# Shaping a nanobody against an Exiguobacterium NAD(P)-binding protein

A negatively charged aspartate sits on a helix beside two isoleucines from a neighbouring strand, offering a binder both a charge and a hydrophobic surface. This site belongs to an NAD(P)-binding domain-containing protein from Exiguobacterium, and the binder is a nanobody of 122 residues. All structures and binding effects described here are computed predictions, not measurements.

Target sequence: MRLLERLLEDGHDVRLLSRREVEPRDRLMVIIGDATDADAIAETVKSADVVMSALGTDKQDVLSRFTPLIISTMQAAGITRILTVGTAGILQAHDSDHYRFETRESKRSMTTAAEDHARAYELLDASPLDYTIVCPTQLIEDASVGNIVITADVLGTQNSGPISRDDVAELVIQAWENNSYRRHRVGITTES

Starting nanobody: QVQLQESGGGSVQPGGSLTLSCAASGYNRLIQGNGWFRQAPGKENEGVAAIGVRDGSTTYADSVKGRFTISRDNAKDTVYLRMNSLKPEDTAIYYCASSLALRFSARTFDYWGQGTQVTVSS

Predicted structure:
Amino acid sequence: MRLLERLLEDGHDVRLLSRREVEPRDRLMVIIGDATDADAIAETVKSADVVMSALGTDKQDVLSRFTPLIISTMQAAGITRILTVGTAGILQAHDSDHYRFETRESKRSMTTAAEDHARAYELLDASPLDYTIVCPTQLIEDASVGNIVITADVLGTQNSGPISRDDVAELVIQAWENNSYRRHRVGITTES
Amino acid sequence: QVQLQESGGGSVQPGGSLTLSCAASGYNRLIQGNGWFRQAPGKENEGVAAIGVRDGSTTYADSVKGRFTISRDNAKDTVYLRMNSLKPEDTAIYYCASSLALRFSARTFDYWGQGTQVTVSS
Repeated sequence: MRLLERLLEDGHDVRLLSRREVEPRDRLMVIIGDATDADAIAETVKSADVVMSALGTDKQDVLSRFTPLIISTMQAAGITRILTVGTAGILQAHDSDHYRFETRESKRSMTTAAEDHARAYELLDASPLDYTIVCPTQLIEDASVGNIVITADVLGTQNSGPISRDDVAELVIQAWENNSYRRHRVGITTES
Repeated sequence: QVQLQESGGGSVQPGGSLTLSCAASGYNRLIQGNGWFRQAPGKENEGVAAIGVRDGSTTYADSVKGRFTISRDNAKDTVYLRMNSLKPEDTAIYYCASSLALRFSARTFDYWGQGTQVTVSS
């Protein structure tokens, strides 16, 4: 929702795919549907300049099912720019070409969520789309504490901490505005 | 969106000094690095100095080492370029820039100011 609020405040026209009804707002068109419903996706993407997704994993495969659909829909519509929110677990590990979630750099014991995100990344990278995947560490509602570290493809510190949802949403916006990090994962975290 | 505004340009005699300032406004807490660039008449834009926000590390073009100092005031979100021992070849439009990433390769900066003229002549 932080991303939606910012886009509307900036005066953009937004088409939002949602499973639930959303309060009516100026410049907002809500498409009720599921992220795995190709017709709902096509209606949402119609005439868009950019696609943004903060879709989370169901810790199974929702991103793996959604990602091929959004890729094919965007290609058919001639839309090339997509920005998504992933997880720090799918960044490249410092000492290898493995994902962080596959190494001791990550303290997560459960990998099913990270595996769904990794599959989505692999599908996007195999596509011709101009993707950016913003990969945060633990999200918090409060303001970030410490220095914010932003790094292409890797997590830029070993002393990472939580990152605010506002800073993650703002990175998505600024990366879009500057056409930055095209075809990259982007780690965002704090360092105390 | 980040906006950058340079100030402090002007005319000075050879051997003189100037300090340029670059004030940032907007959502600038994501900025990872700052730089100064310059473009002299008939020449390509060249990097002058850069500073990392996180670690304060600095890099300078060989032509300005020992004469120019880049610094940053985090409380004011302002970057400075102190220029000493100015030479006529330092005459250029100077641009402040900032980046969402300070990477190890030649990364282009994301936000740019409008530029401020520095003229060194007798």

Residues are numbered sequentially along each chain, not by an antibody scheme.

In the starting model, the nanobody's CDR1 loop spans helix and strand. Its Tyr27, Arg29 and Leu30 meet target Asp167, while its Gln32 follows the strand from target Ile148 to Ile150. Arg54 of CDR2 pairs with target Glu191. In CDR3, Leu100, Asp110 and Tyr111 cover target Gln174, Asn178, Ser180 and Tyr181. Each mutant is built on and compared with the current lead, initially this design, and every substitution is in the nanobody.

## 1. Arg29→Phe

With Arg29→Phe, the modelled interface deteriorates sharply. The CDR1 arginine packs against target Ile148 and Asp167 and forms a salt bridge with the latter, whereas the mutant finds no reliable binding position. Phenylalanine offers neither a charge nor a hydrogen-bond donor, so it probably leaves the carboxylate without a partner.

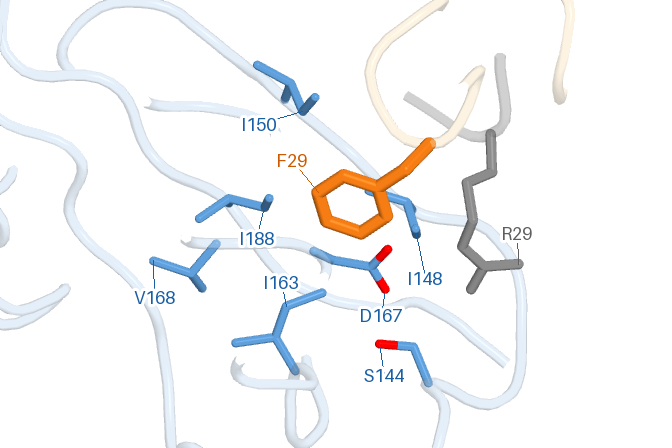
Arg29→Phe laid onto the earlier design's pose near target Ile148, Ile150 and Asp167, with the old side chain gray, the new one orange and target residues blue. Only one of the repeated predictions is pictured each time, with dashes for its possible hydrogen bonds; the text goes by what most predictions agree on, which may be fewer bonds.

## 2. Arg103→Gln

The Arg103→Gln mutant is predicted to bind more tightly and becomes the current lead. Neither side chain makes a lasting target contact from this CDR3 position, although nanobody Tyr27 gains a hydrogen bond to the backbone of target Asp167. Removing the positive charge may help indirectly, but the contacts give no clear explanation.

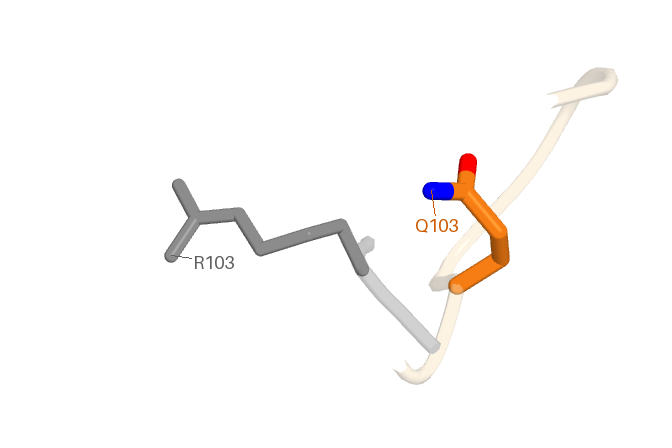
Arg103→Gln, with the old binder laid onto the new pose and no target residue close enough to be drawn.

## 3. Ser99→Gly

Ser99→Gly comes out far behind in the prediction. Ser99, in CDR3, has no steady contact with the target, yet the mutant cannot be placed with confidence. Lost contacts therefore do not explain the result. Glycine allows more backbone freedom and may loosen the loop that presents neighbouring Leu100.

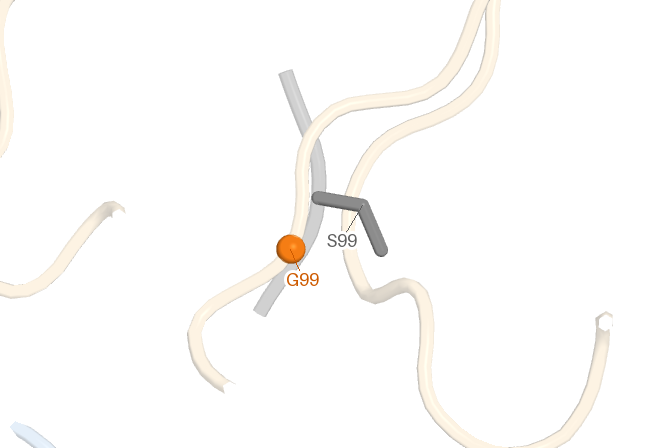
Ser99→Gly, with no target residue near enough to be shown.

## 4. Asp110→Thr

The predicted effect of Asp110→Thr is strongly negative. This CDR3 aspartate rests against target Asn178 and hydrogen-bonds to target Ser180, where the helix gives way to a loop. With threonine, no dependable complex emerges. Its hydroxyl can also form hydrogen bonds, but the neutral, branched side chain may lack the carboxylate's reach and geometry.

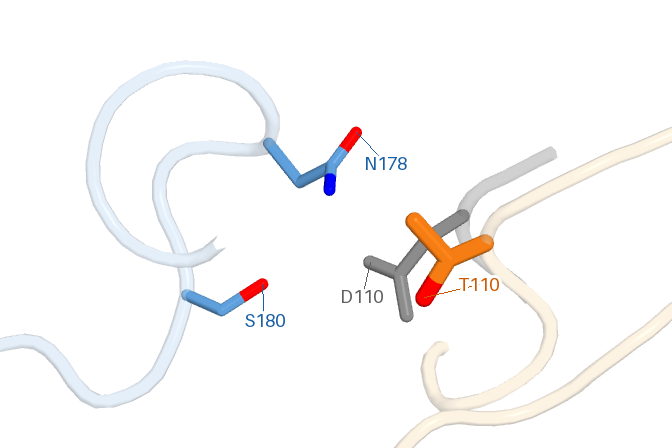
Asp110→Thr beside target Asn178 and Ser180.

## 5. Leu30→Trp

Leu30→Trp is expected to reduce affinity greatly. Leucine reaches from CDR1 between strand and helix, touching target Ile148, Ile150, Asp167, Glu170 and Leu171. The tryptophan mutant has no convincing docked arrangement. Both residues are hydrophobic, which suggests a problem of fit, with the indole too bulky for the space.

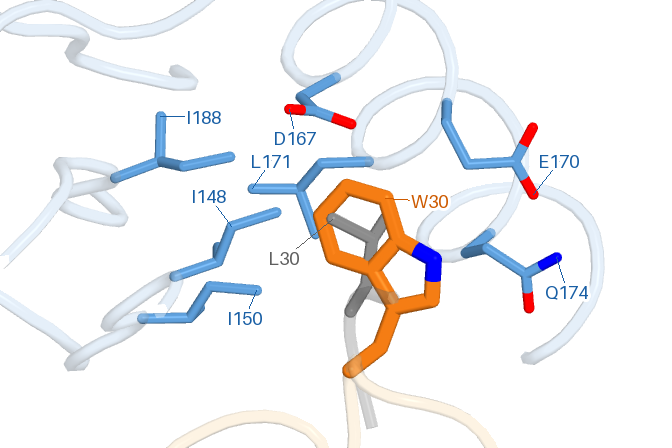
Leu30→Trp among target Ile148, Ile150, Asp167, Glu170 and Leu171.

## 6. Arg29→Phe with Gln103 present

Made on the current lead, Arg29→Phe is again predicted to bind far more weakly. Arginine still packs on target Ile148 and pairs with target Asp167, and replacing it again leaves the complex uncertain. Gln103 does not compensate for what is probably the loss of a polar anchor.

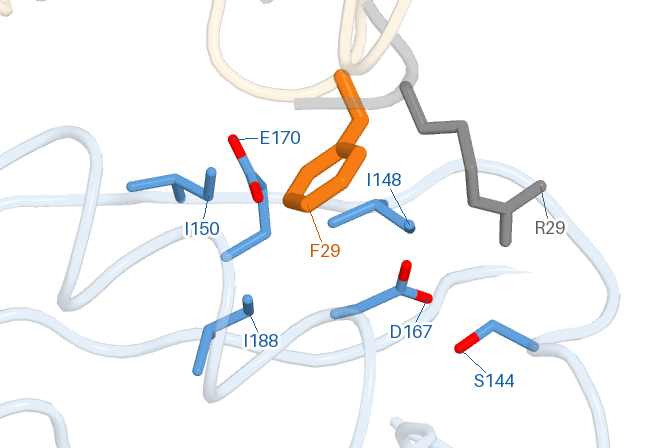
Arg29→Phe near target Ile148, Ile150, Asp167 and Glu170.

## 7. Leu100→Ile

Leu100→Ile leaves predicted binding essentially unchanged, and the current lead keeps leucine. Either residue at this CDR3 position packs against target Gln174 and hydrogen-bonds through its own backbone to target Tyr181. The two isomers share size and hydrophobicity, and the position of the branch seems to matter little here.

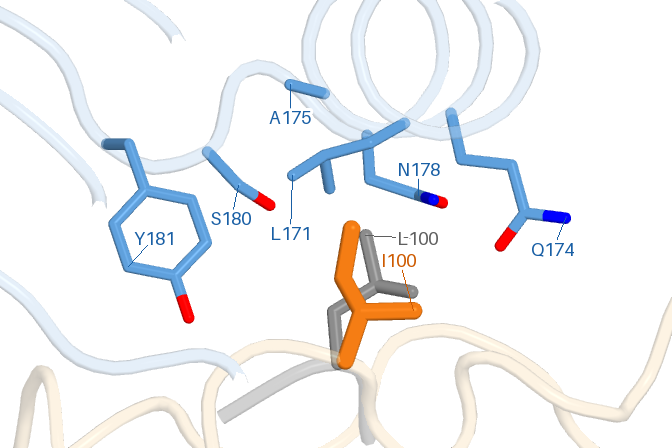
Leu100→Ile near target Leu171, Gln174 and Tyr181.

## 8. Asp110→Leu

Under Asp110→Leu, the modelled interface deteriorates severely. Aspartate's contacts with target Asn178 and Ser180 give way to a complex with no trustworthy arrangement. Leucine has a similar branching pattern, but its side chain cannot accept the hydrogen bond from serine. Together with the threonine result, this suggests that the carboxylate itself suits this polar patch.

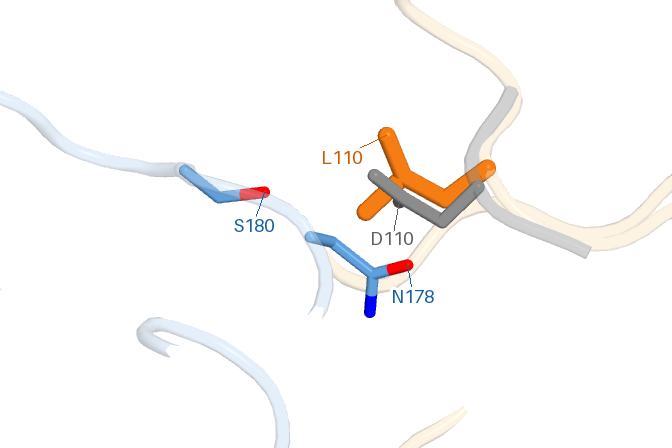
Asp110→Leu next to target Asn178 and Ser180.

## 9. Leu100→Asp

The Leu100→Asp mutant falls far behind in the prediction. Leucine lies against target Gln174 with its backbone bonded to target Tyr181, while the aspartate version fails to settle convincingly on the target. The backbone bond could in principle survive, so the likelier cause is the cost of shielding a charge from water where leucine or isoleucine fits.

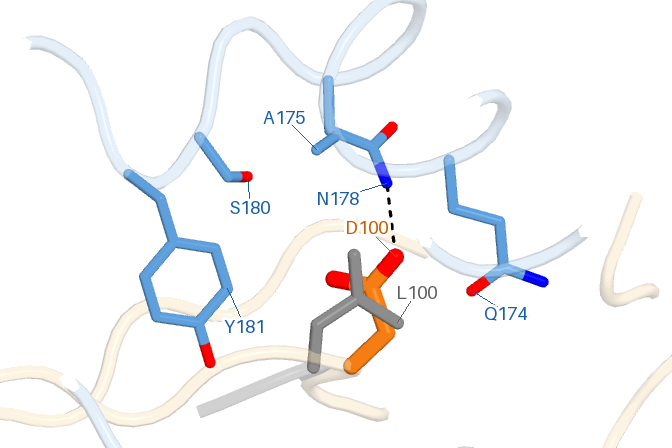
Leu100→Asp near target Gln174, Ala175 and Tyr181.

## 10. Arg29→Tyr/Leu100→Ile/Tyr111→Arg

For Arg29→Tyr/Leu100→Ile/Tyr111→Arg, the predicted effect is large and negative, and no reliable complex is obtained. The changes affect the salt bridge to target Asp167, the packing on target Gln174, and the hydrogen bonds from Tyr111 in CDR3 to target Gln174 and Asn178. Isoleucine alone is neutral, so suspicion falls on the other two substitutions or on the combination. This mutant cannot separate those possibilities.

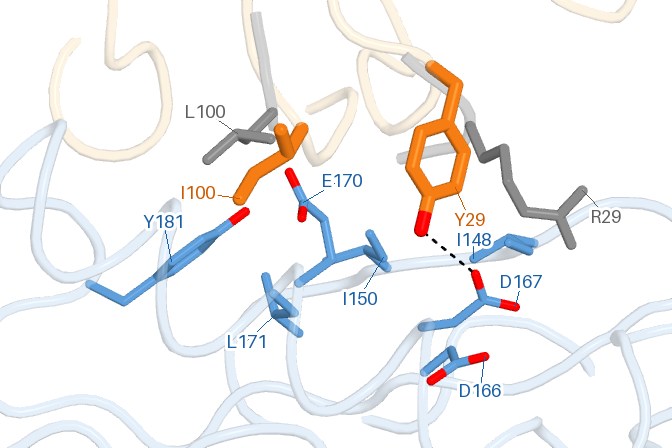
Leu100→Ile and Arg29→Tyr, with target Ile148, Ile150, Asp167, Glu170 and Tyr181.

## 11. Arg54→Asn/Ser99→Gly/Gln103→Asn

Arg54→Asn/Ser99→Gly/Gln103→Asn is expected to reduce affinity drastically. In the current lead, Arg54 of CDR2 packs on target Val149, hydrogen-bonds to the backbone of target Gly156 and forms a salt bridge with target Glu191. The other two positions make no steady contact, and the mutant's placement is uncertain. Because Ser99→Gly is very damaging alone, neither asparagine can be blamed on this evidence.

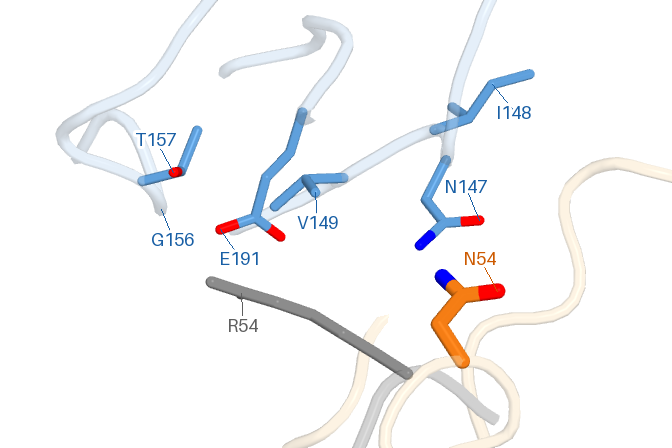
Arg54→Asn near target Asn147, Val149, Gly156 and Glu191.

## 12. Gln32→Pro

The Gln32→Pro mutant is predicted to bind much more weakly. From CDR1, glutamine hydrogen-bonds to the backbone of target Ile148 and Ile150 and packs against the latter. Proline yields no credible binding arrangement. It lacks the amide needed to satisfy this exposed strand edge, and its ring may also distort the loop.

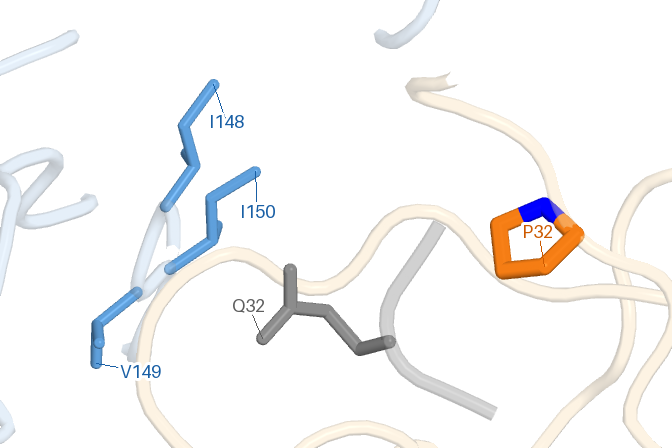
Gln32→Pro laid onto the earlier design's pose, beside target Ile148, Val149 and Ile150.

## 13. Arg29→Lys/Leu100→Gln/Asp110→Glu

With Arg29→Lys/Leu100→Gln/Asp110→Glu, the design comes out well behind in the prediction. The original residues engage target Asp167, Gln174 and Ser180 respectively, but the mutant has no well-defined position. Lysine and glutamate preserve charge while altering geometry, and glutamine makes a hydrophobic position polar. Any of these could contribute, so conserving charge does not guarantee a safe set of substitutions.

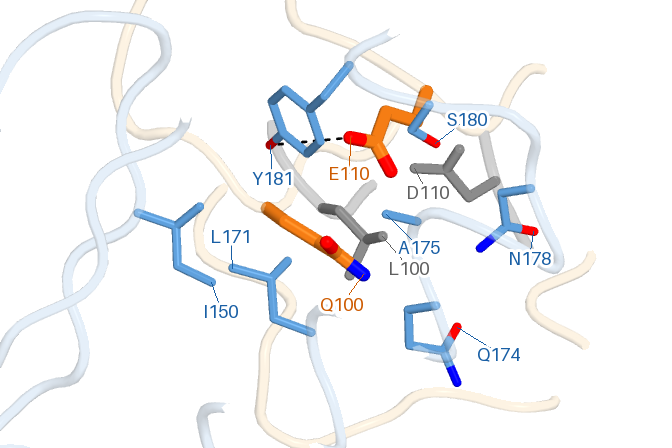
Leu100→Gln and Asp110→Glu, with target Gln174, Asn178, Ser180 and Tyr181.

## 14. Leu30→Phe

Leu30→Phe has a strongly negative predicted effect. Leucine's packing between the target's strand isoleucines and helical Asp167, Glu170 and Leu171 is replaced by an unreliable model of the complex. Phenylalanine is smaller than tryptophan but is still flat and rigid. The two results suggest that this space prefers a compact aliphatic group.

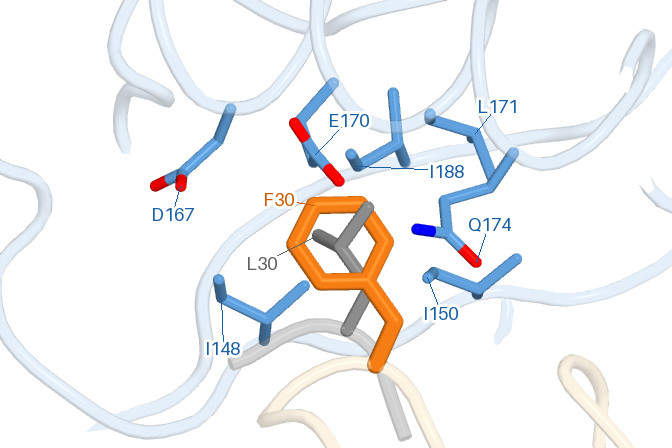
Leu30→Phe among target Ile148, Ile150, Asp167, Glu170 and Leu171.

## 15. Gly33→Leu/Arg54→Asn/Ala101→Val

With Gly33→Leu/Arg54→Asn/Ala101→Val, the modelled interface improves greatly, and this mutant becomes the current lead. In CDR3, Ala101 only grazes target Tyr181, whereas valine packs on target Ile150, Thr151 and Tyr181. Asn54 gives up arginine's contacts, including the salt bridge, to rest on target Asn147 and hydrogen-bond to the backbone of target Ile148. Position 33 in CDR1 has no steady target contact before or after.

The nanobody also shifts on the target. Its Leu102 gains a backbone-to-backbone hydrogen bond with target Ile150, while its Asn28 hydrogen-bonds to target Glu170 and its Arg29 packs on the same residue. Nanobody Tyr27 loses its contacts with target Asp167 and Glu170. A closer fit along the strand plausibly explains the gain, but no single substitution can be credited.

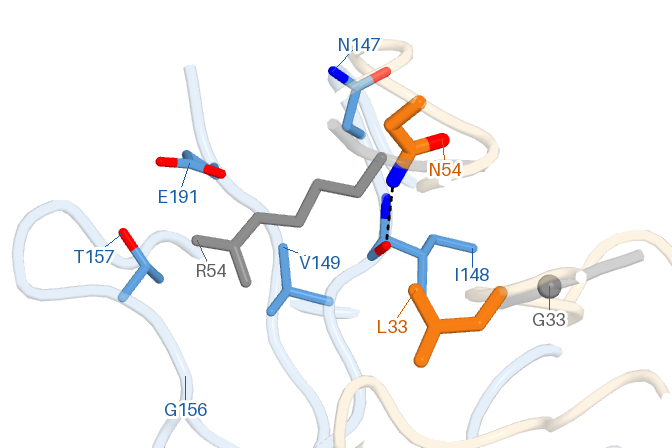
Arg54→Asn and Gly33→Leu, with target Asn147, Ile148, Val149, Gly156 and Glu191.

## 16. Arg29→His/Leu102→Asn/Thr108→Val

Arg29→His/Leu102→Asn/Thr108→Val is predicted to bind far more weakly. His29 hydrogen-bonds to target Asp167 but loses the salt bridge and the packing on target Glu170. In CDR3, Asn102 keeps the backbone bond to target Ile150 without leucine's packing on target Thr151. Val108 merely brushes target Ala152 and Tyr181, much as threonine brushes Tyr181. Nanobody Gln32 also loses its hold on target Val149 and Ile150. These losses may add up, though their individual shares are unknown.

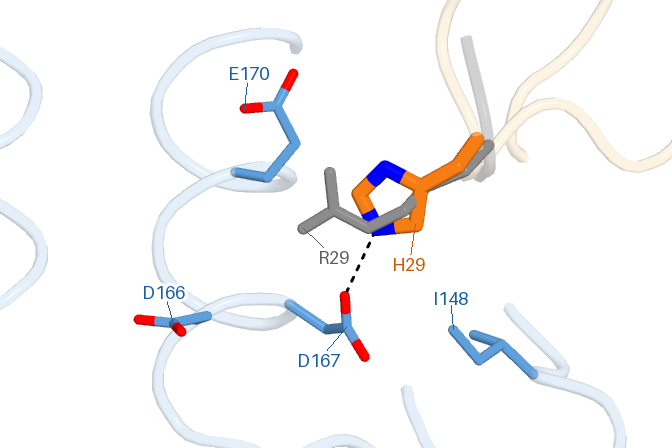
Arg29→His near target Ile148, Asp166, Asp167 and Glu170.

## 17. Thr108→Leu

Thr108→Leu is expected to enhance affinity and is carried forward as the current lead. Threonine makes only glancing contact with target Tyr181, while leucine packs on the target's strand residues Ala152 and His184. The longer hydrophobic side chain probably reaches a surface that threonine leaves uncovered, extending the area held by CDR3.

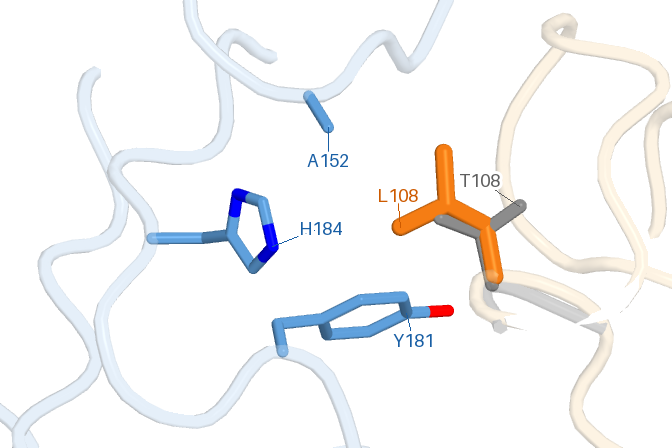
Thr108→Leu beside target Ala152, Tyr181 and His184.

## 18. Arg29→Tyr

Arg29→Tyr comes out about level in the prediction, so arginine stays. Arginine forms a salt bridge with target Asp167, hydrogen-bonds to the backbone of target Asp166 and packs on target Glu170. Tyrosine instead hydrogen-bonds to Asp167 and packs on target Ile148, Asp167 and Glu170. Nearby, nanobody Asn28 moves its hydrogen bond from target Glu170 to Gln174 and stops packing on Gln174, while nanobody Leu30 loses contact with Asp167.

A hydrogen bond plus broad packing can apparently replace the salt bridge here. The hydroxyl may be what distinguishes tyrosine from phenylalanine, although phenylalanine is tested only in earlier backgrounds.

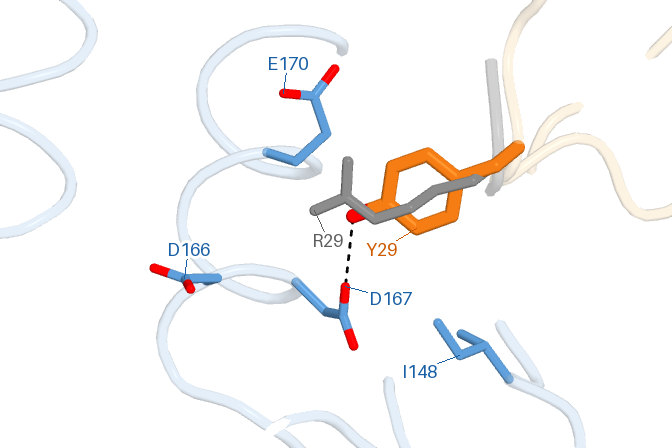
Arg29→Tyr near target Ile148, Asp166, Asp167 and Glu170.

## The resulting design

The best design overall is mutant 17, carrying Gly33→Leu/Arg54→Asn/Ala101→Val/Arg103→Gln/Thr108→Leu. Its interface is modelled with confidence, and it comes out far ahead of the starting nanobody in the prediction. In this model, nanobody Gln103 packs on target Thr151 and Ala152 and hydrogen-bonds to the backbone of Ala152.

Final sequence: QVQLQESGGGSVQPGGSLTLSCAASGYNRLIQLNGWFRQAPGKENEGVAAIGVNDGSTTYADSVKGRFTISRDNAKDTVYLRMNSLKPEDTAIYYCASSLVLQFSARLFDYWGQGTQVTVSS

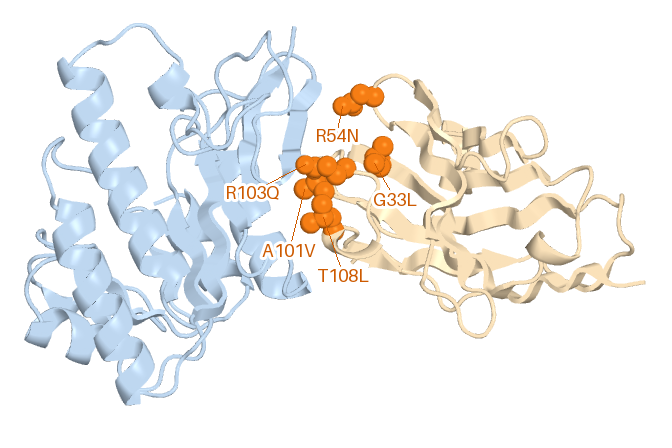
The whole final complex, with the target pale blue, the nanobody pale orange and the side chains that differ from the start as orange spheres.

## What this target wants from a binder

Around target Asp167, the predictions favor a long hydrogen-bond donor at nanobody position 29, either arginine or, in the final background, tyrosine. Beside it, they favor leucine at position 30, fitted between strand and helix.

Along the target strand from Ile148 to Ala152, the preferred models satisfy the backbone using the nanobody's Gln32 and Gln103 side chains and its Leu102 backbone. Its Val101, Leu102 and Leu108 provide hydrophobic cover extending to target Tyr181 and His184, though only Leu108 is tested alone. The salt bridge to target Glu191 appears dispensable in this arrangement.

Near target Gln174, Asn178 and Ser180, the predictions favor leucine or isoleucine at nanobody position 100 and aspartate at 110, with Tyr111 supplying further hydrogen bonds. They disfavor phenylalanine at 29, large aromatic rings at 30, proline at 32, aspartate at 100, and threonine or leucine at 110. They also disfavor glycine at 99, even though that position makes no steady contact with the target.